The surface this binder covers is a mostly helical face of the target, with a greasy middle and a charged rim. Phenylalanine, tyrosine, leucine, methionine, valine and alanine side chains form the middle, and arginines and a lysine stand around it. The target is a polyhydroxyalkanoic acid synthase from Myxococcales bacterium, and the chain used here may be one domain of it. Such enzymes build the polyesters that many bacteria store as carbon reserves.

Target sequence: MKISQNYPDLSHEELLRRFKARVDTLLGRYSDFISDRSWVTDTHLRGAGRGVKADLQVRGQRIDVEIKLPLLMRAFRGKVEVVVRRQLEQLAEDSSAAT

Starting binder sequence: MKEEEKELEKELEELEELYEDKVMAALLKFADAFEKAFSKGSNKPNKKNLKEALEFIKQFMRKFDKIEKRIEELKKKLKKLKQ

Backbone model:
Amino acid sequence: MKISQNYPDLSHEELLRRFKARVDTLLGRYSDFISDRSWVTDTHLRGAGRGVKADLQVRGQRIDVEIKLPLLMRAFRGKVEVVVRRQLEQLAEDSSAAT
Amino acid sequence: MKEEEKELEKELEELEELYEDKVMAALLKFADAFEKAFSKGSNKPNKKNLKEALEFIKQFMRKFDKIEKRIEELKKKLKKLKQ
């Protein structure tokens, strides 16, 4: 599963700042799911857990997400995609702050 | 009209947050149930535990139908109001 989101109204540095903040929150919230994580570079995060692999990259003003689900979790593929797209959409809205 | 739009946007945001929480909870519970069925990477599943895992998936898939339909309904209403 590959998802890309463009942020033409955000500079690379602002996008990276928002990305890192949200990733830190999500890693803490879902620590029971994610058992292995590493920053390959300052802009490239890899995660794994429960047979799921994730690859997240900030490239200029774009974020590229790749998630590999084991075959038996493919029933949730569409639902996982909705969640990921919602999280990416929220990065554009972070300056409004409200939740 | 604009107050209706704000109320629909608030309801949509709340449902989308609930949806995210339910999807992640389902994935975690399914992973636990599935690991029990296959006992640490074995190809030989426990039939009772596998049946429970499959029934769990069916129950959760049914629960998502209602919330997904409501989310789509709200998105359609908001799209029409913005025309």

The binder is a minibinder of 83 residues, and two of its helices face the target. Helix 1 lies across target residues Y30, F33, L72, F76, V80 and V83, with acidic residues near the target's R50 and R86. Helix 2 adds contacts around the target's K79. Structures and outcomes alike are computed, not measured, so treat every effect below as likely but unverified.

Each mutant is built on the parent, meaning the best design so far. A mutant that does better becomes the next parent.

## Mutant 1: E35D and F64L

Problem: E35 sits late in binder helix 1 and F64 in helix 2. Can both side chains be trimmed, one acid to a shorter acid and one aromatic to a smaller aliphatic?

Solution: The pair is predicted to leave binding about unchanged, so the parent stays the starting design. D35 keeps the salt bridge that E35 makes with the target's R50, and L64 still rests against the target's K79. Nearby, binder D65 gains a salt bridge with K79, while binder F30 loses its contact with the target's F76. The likely reason for the small effect is that charge and greasiness are both conserved.

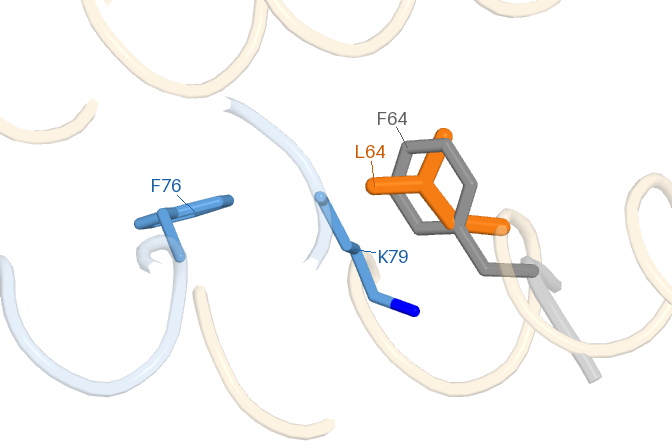
F64L beside target residues F76 and K79, with the old side chain in gray, the new one in orange and the target's residues in blue. In every panel, a dashed line is a polar contact in that particular model; a bond that most other predictions lack is treated as absent in the text.

## Mutant 2: E16L and E35M

Problem: Both positions are acidic and both are in helix 1. What happens when each acid becomes a greasy side chain?

Solution: This mutant is predicted to impair binding, and the parent is kept. E16 forms a salt bridge with the target's R86; L16 still touches that arginine but carries no charge to pair with it. E35 has its own salt bridge with the target's R50, and M35 hardly reaches it. Binder L27 also loses the target's F33, and binder F30 loses F76. Lost charge pairing is a plausible cause, though the two mutations cannot be told apart.

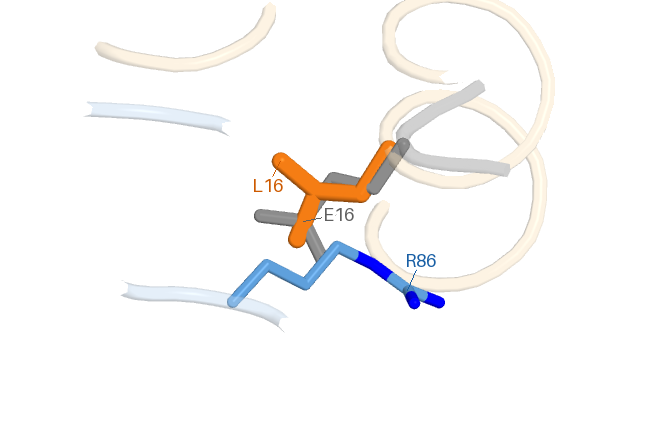
E16L beside target residue R86.

## Mutant 3: F30M

Problem: F30 lies in the middle of the helix 1 face. Does a flexible, unbranched methionine serve as well as a flat aromatic ring?

Solution: The mutant outperforms the parent in silico, and F30M is carried forward. F30 touches the target's L72 and F76; M30 keeps F76 and trades L72 for M73. Both side chains are nonpolar and suit this greasy patch. Swapping one contact for another does not by itself explain the gain, but methionine's flexibility may help it settle.

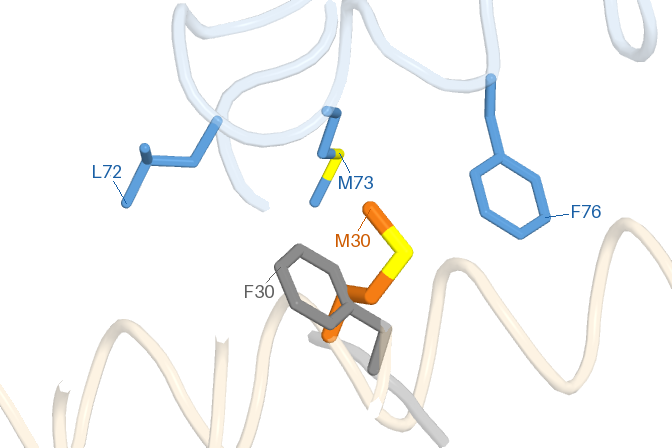
F30M beside target residues L72, M73 and F76.

## Mutant 4: L28A and F34A

Problem: These two helix 1 residues are large and greasy. How much of that bulk does the interface use?

Solution: Cutting both down to alanine is predicted to improve binding, and both mutations join F30M in the new parent. A28 still touches the target's F33, as L28 does. A34 all but loses the target's L72, which F34 had packed against. The contacts show no new interaction to account for the gain. One inference is that less bulk lets the helix sit more comfortably, but the pair was tested only together.

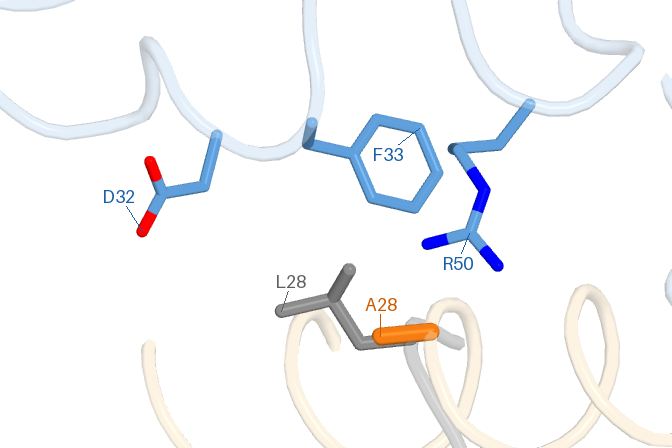
L28A beside target residues D32, F33 and R50.

## Mutant 5: V23L

Problem: V23 is a mid-sized residue on the helix 1 face. Would a longer aliphatic side chain do more there?

Solution: In silico the mutant performs on a par with the parent, which does not change. L23 reaches further, touching the target's F76, K79, V80 and V83 where V23 meets V83 alone. Binder L27 picks up F76 and binder I57 picks up the target's A75, while M30 gives up M73. The extra contacts bring no predicted advantage, a reminder that counting contacts is not the same as predicting strength.

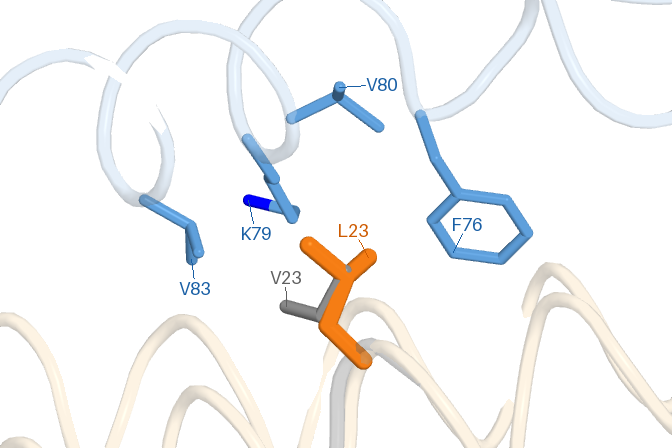
V23L beside target residues F76, K79, V80 and V83.

## Mutant 6: E17G

Problem: E17 is a charged residue in helix 1. What is its side chain worth if glycine removes it altogether?

Solution: Predicted binding stays about level, and the parent is retained. E17 only grazes the target's R86, and G17 does no more. With so little contact to lose, a small effect is what one would expect.

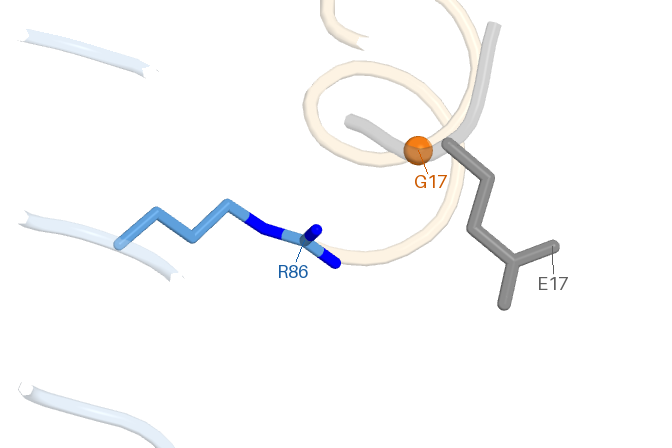
E17G beside target residue R86.

## Mutant 7: E16L and F64A

Problem: Here E16L returns, now with helix 2 residue F64 cut to alanine. How does the interface take the loss of an acid and a ring together?

Solution: The combination underperforms in silico, so the parent remains. L16 keeps touching the target's R86 but has no salt bridge with it. A64 holds on to K79 and loses F76. Binder E20 shifts too, gaining R86 while giving up a salt bridge with the target's R29 and its packing on Y30. V23 and L27 gain the target's V80 and F76 respectively, evidently not enough to compensate. Lost charge pairing and lost bulk are both possible causes, and this mutant does not separate them.

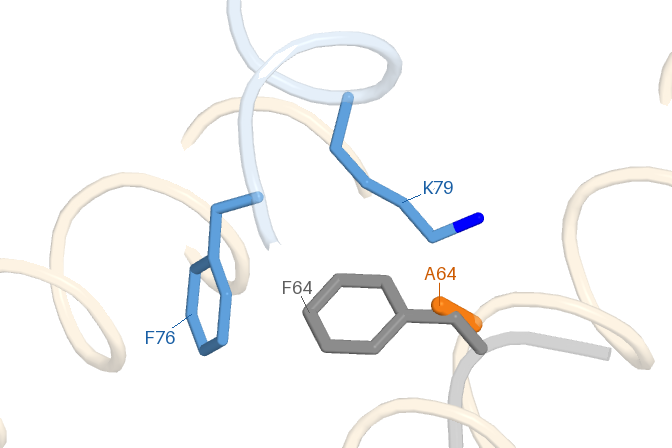
F64A beside target residues F76 and K79.

## Mutant 8: L27I

Problem: L27 is central in helix 1. Isoleucine has the same number of atoms but branches closer to the backbone; does shape alone matter?

Solution: This single mutation is predicted to weaken binding, and it is not kept. L27 reaches the target's F33, M73 and V80, whereas I27 keeps only M73. Two neighbours suffer as well: binder E20 loses its packing on Y30, and binder E35 its salt bridge with R50. Since greasiness is nearly the same, the altered shape is the likely culprit.

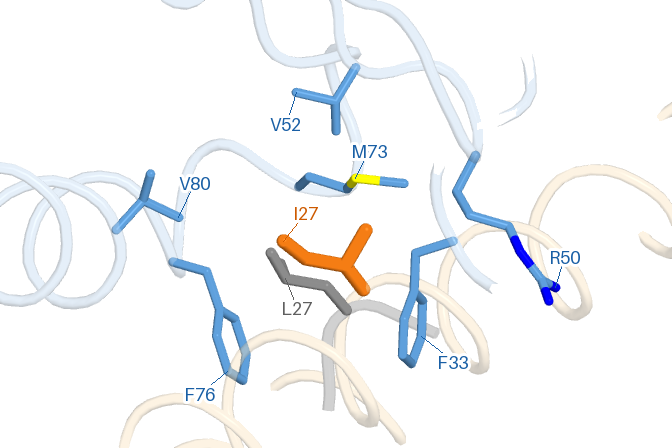
L27I beside target residues F33, R50, V52, M73, F76 and V80.

## Mutant 9: A53I

Problem: A53 sits in helix 2 at the edge of the contact area. Can a larger aliphatic residue find something to touch?

Solution: Binding is predicted to improve, and A53I enters the parent. A53 hardly meets the target's L72, while I53 packs against it. Helix 1 gains contacts too: V23 with the target's V80, L27 with F76 and M30 with L72. The likely reason is simple, a greasy side chain now large enough to cover a greasy neighbour.

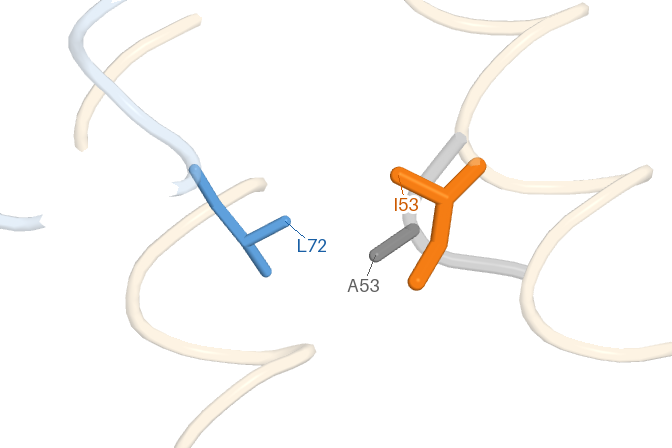
A53I beside target residue L72.

## Mutant 10: E16M, E20R and F64W

Problem: Two helix 1 acids change, one to a neutral residue and one to a base, while F64 in helix 2 becomes a larger aromatic. What does reversing charge do on this side of the interface?

Solution: The triple mutant is predicted to impair binding, and the parent stands. M16 touches the target's R86 without E16's salt bridge. E20 had salt bridges with the target's R29 and R86; R20 keeps hydrogen bonds to Y30 and Q87 but lies close to two like charges, R22 and R29. W64 touches F76 and K79 just as F64 does. V23 loses K79 and V80, and L27 loses V80. Charge repulsion at position 20 probably contributes, though three mutations share the result.

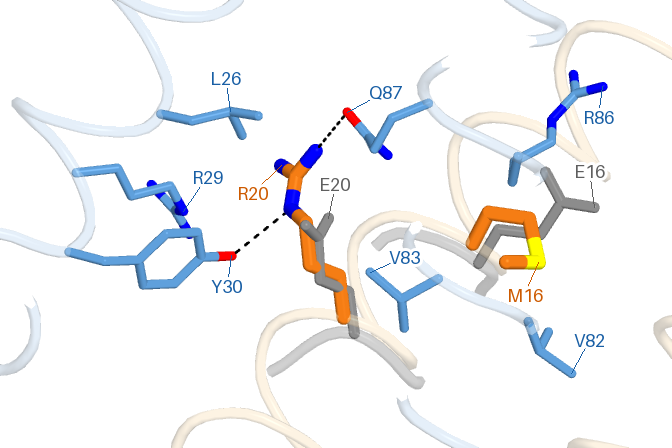
E20R and E16M beside target residues L26, R29, Y30, V82, V83, R86 and Q87.

## Mutant 11: L27Q

Problem: Position 27 is tested again, this time with a polar side chain of similar length. Does the centre of helix 1 tolerate polarity?

Solution: The mutation is predicted to weaken binding severely, and the parent is unchanged. L27 packs on the target's F33, M73, F76 and V80; Q27 keeps M73 and adds V52, losing the other three. Binder M30 also loses L72, and E35 its salt bridge with R50. New contacts from A28 to R50 and from F38 to L72 do not rescue it. Burying a polar amide among greasy residues is a likely cost.

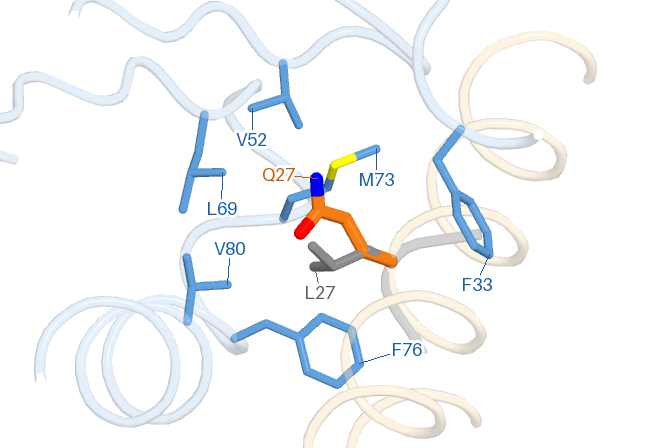
L27Q beside target residues F33, V52, L69, M73, F76 and V80.

## Mutant 12: E20T, M24F and D65K

Problem: Two helix 1 positions and one in helix 2 change together. What is the balance when an acid becomes a small polar residue, a methionine becomes aromatic and a second acid becomes a base?

Solution: The trio outperforms the parent in silico, and all three mutations are carried forward. T20 gives up E20's salt bridges with the target's R29 and R86 and its hydrogen bonds to Y30 and Q87, keeping contact with Y30 and V83. F24 retains M24's contacts with Y30 and F33 and adds I34. K65 has no lasting contact, and D65 had only brushed K79. The broader aromatic surface of F24 may be what helps, but the three were not tested apart.

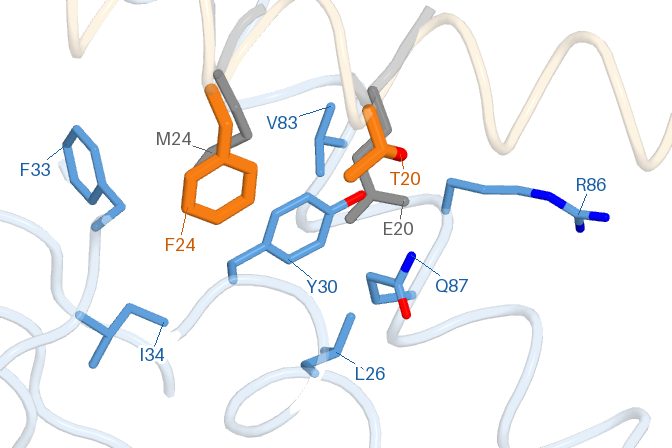
E20T and M24F beside target residues L26, Y30, F33, I34, V83, R86 and Q87.

## Mutant 13: E16Q

Problem: Does E16 need its charge, or is a polar side chain of nearly the same size enough?

Solution: Predicted binding is essentially the same, so the parent stays. Q16 replaces E16's salt bridge with a hydrogen bond to the same target residue, R86, and still packs against it. Keeping a polar partner for the arginine may be why the lost charge costs so little.

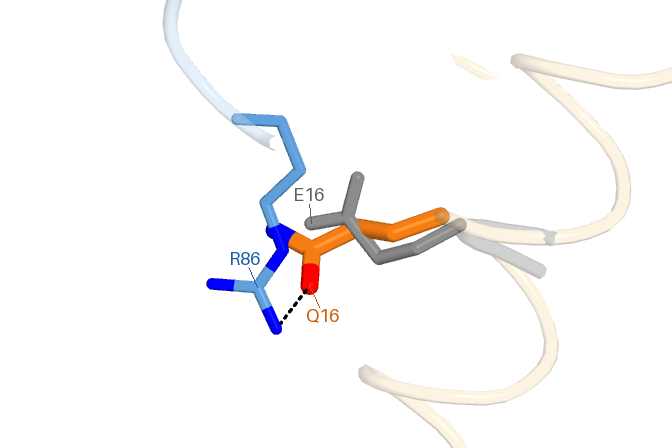
E16Q beside target residue R86.

## Mutant 14: F24V and E68M

Problem: The aromatic at position 24 shrinks to valine, and a helix 2 acid becomes methionine. Can the interface spare both?

Solution: Binding is predicted to fall sharply, and neither mutation is kept. V24 still touches the target's Y30 and F33 but loses I34. E68's salt bridge with the target's K79 disappears, and M68 merely brushes V82. Less greasy surface and a lost charge pair both fit the result, in unknown proportion.

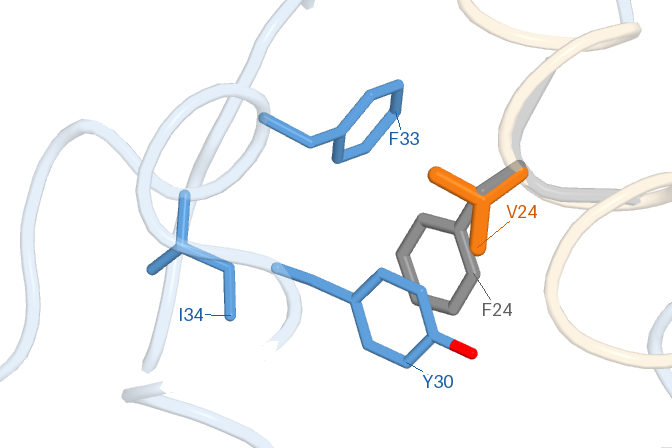
F24V beside target residues Y30, F33 and I34.

## Mutant 15: F24K and A34E

Problem: Two helix 1 positions receive charge, a base at 24 and an acid at 34. How does this face respond?

Solution: The pair is predicted to impair binding, and the parent is retained. K24 makes a hydrogen bond to the backbone of the target's R29 and stays against Y30 and F33, but I34 is lost. E34 packs on the target's P70 and L72, where A34 hardly touches L72. Binder T20 and D21 both lose their contacts with Y30. Placing charge against greasy residues is a plausible cost at both sites.

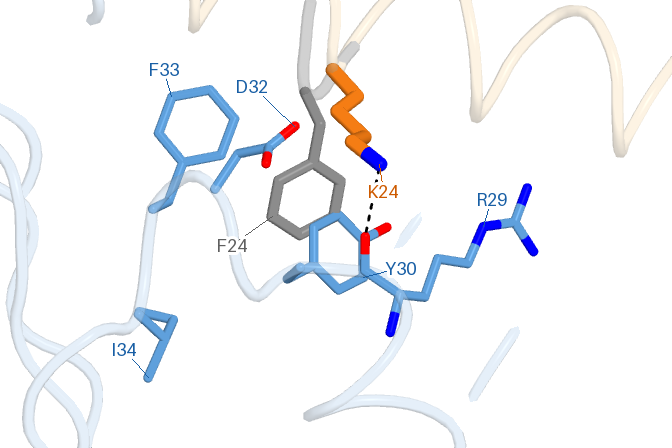
F24K beside target residues R29, Y30, D32, F33 and I34.

## Mutant 16: Y19H, F38R and K65D

Problem: Y19 and F38 are in helix 1, K65 in helix 2. What follows when one aromatic is swapped for another ring and two outlying residues change character?

Solution: The mutant matches the parent in silico, and the parent does not move. H19 keeps the target's V82, drops V83, and gains packing and a hydrogen bond with R86. Around it, E16 trades its salt bridge with R86 for a backbone hydrogen bond, T20 gains a hydrogen bond to R86, and E68 now also packs on K79. R38 has no lasting contact, like F38, and D65 only skims K79. Gains and losses around R86 may roughly cancel.

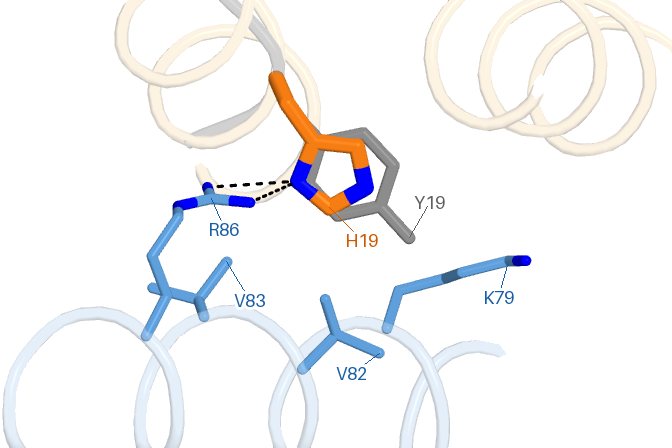
Y19H, in the mutant that also carries F38R and K65D, beside target residues K79, V82, V83 and R86.

## Mutant 17: Y19H

Problem: What does Y19H do when F38 and K65 are left alone?

Solution: On its own the mutation also leaves predicted binding about where it was, and the parent is kept. The contacts shift just as in the previous mutant: H19 meets V82 and R86 on the target, and E16 exchanges its salt bridge for a backbone hydrogen bond. Adding F38R and K65D therefore made no visible difference, which fits side chains with little or no contact.

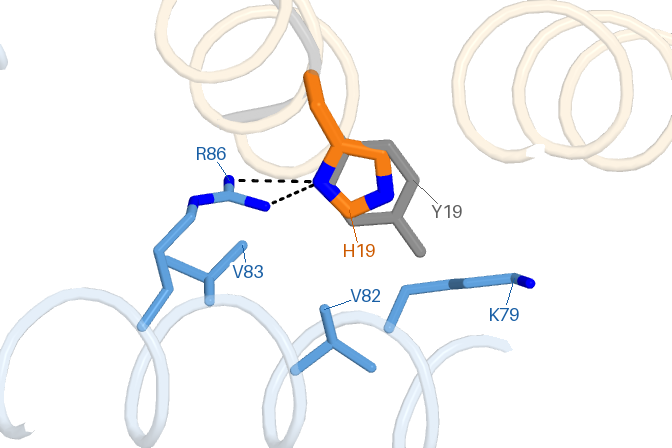
Y19H alone beside target residues K79, V82, V83 and R86.

## Mutant 18: E17D

Problem: In the current parent, E17 reaches a target arginine. Does the acid still work when it is shorter?

Solution: Binding is predicted to hold steady, and the parent remains. E17's salt bridge with the target's R29 is lost, and D17 only skims R29 and Y30. The shorter side chain probably falls short, yet the loss seems to matter little.

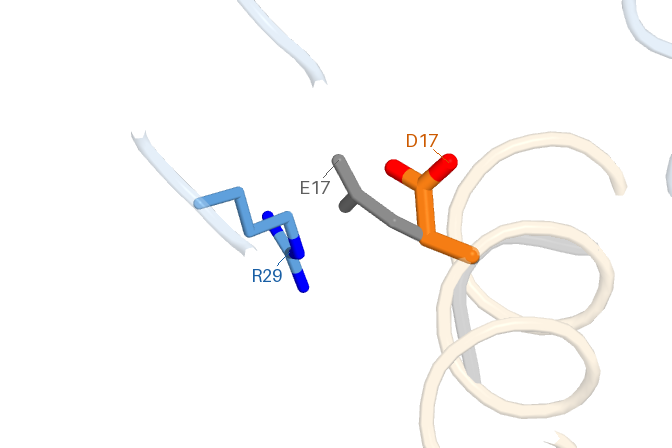
E17D beside target residue R29.

## Mutant 19: T20D

Problem: Position 20 now holds threonine. Does putting an acid back, shorter than the original glutamate, change anything?

Solution: The mutant is predicted to bind about as well as the parent, which is kept. D20 holds on to the target's V83, loses Y30, and gains a salt bridge with R86 and a hydrogen bond to Q87. The new polar contacts may offset the lost packing.

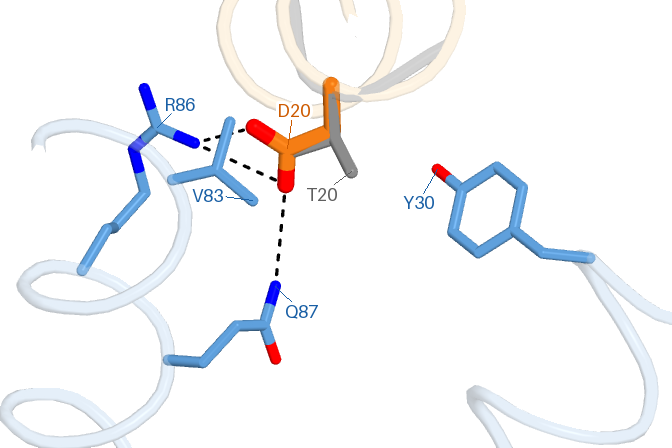
T20D beside target residues Y30, V83, R86 and Q87.

## The final design

The best design is the parent left standing after mutant 12. It carries E20T, M24F, L28A, F30M, F34A, A53I and D65K, and is predicted to bind far better than the starting design.

Final binder sequence: MKEEEKELEKELEELEELYTDKVFAALAKMADAAEKAFSKGSNKPNKKNLKEILEFIKQFMRKFKKIEKRIEELKKKLKKLKQ

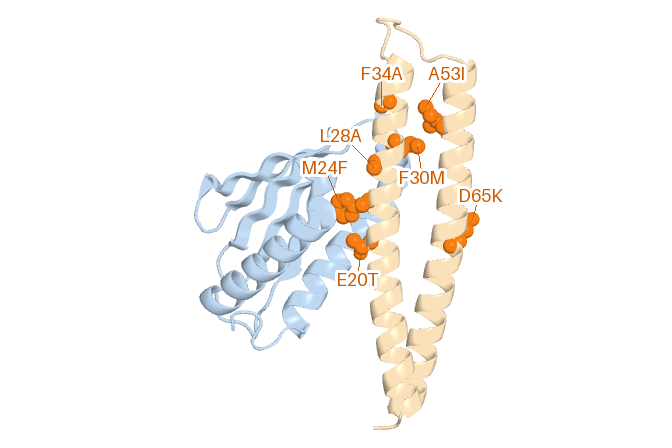
The whole final complex, with the target in pale blue, the binder in pale orange and the side chains that differ from the start shown as orange spheres.

## What this target wants from a binder

The predictions favor a greasy ridge along helix 1, set against the target's Y30, F33, M73, F76 and V80. Position 27 is the clearest case: leucine is preferred, isoleucine is worse and glutamine far worse, each tested alone. Position 30 favors methionine over phenylalanine. Position 24 appears to want a large aromatic, since phenylalanine arrived in a winning mutant and valine and lysine in losing ones, always with partners. In helix 2, isoleucine at position 53 covers the target's L72 better than alanine.

Around the rim, the target's arginines and lysine favor acidic or polar partners. At position 16, glutamate and glutamine do equally well, while leucine and methionine appear only in losing combinations. Position 35 tolerates either acid, and methionine there, like methionine at 68, lost in company. Position 20 accepts threonine or aspartate; arginine is best avoided so close to the target's own arginines.

Some positions are forgiving. Position 17 tolerates glycine or aspartate, 19 tyrosine or histidine, and 23 valine or leucine. Alanines at 28 and 34 were favored as a pair, so bulk there seems unnecessary. Above all, avoid polarity at the centre of the ridge and positive charge facing the arginines.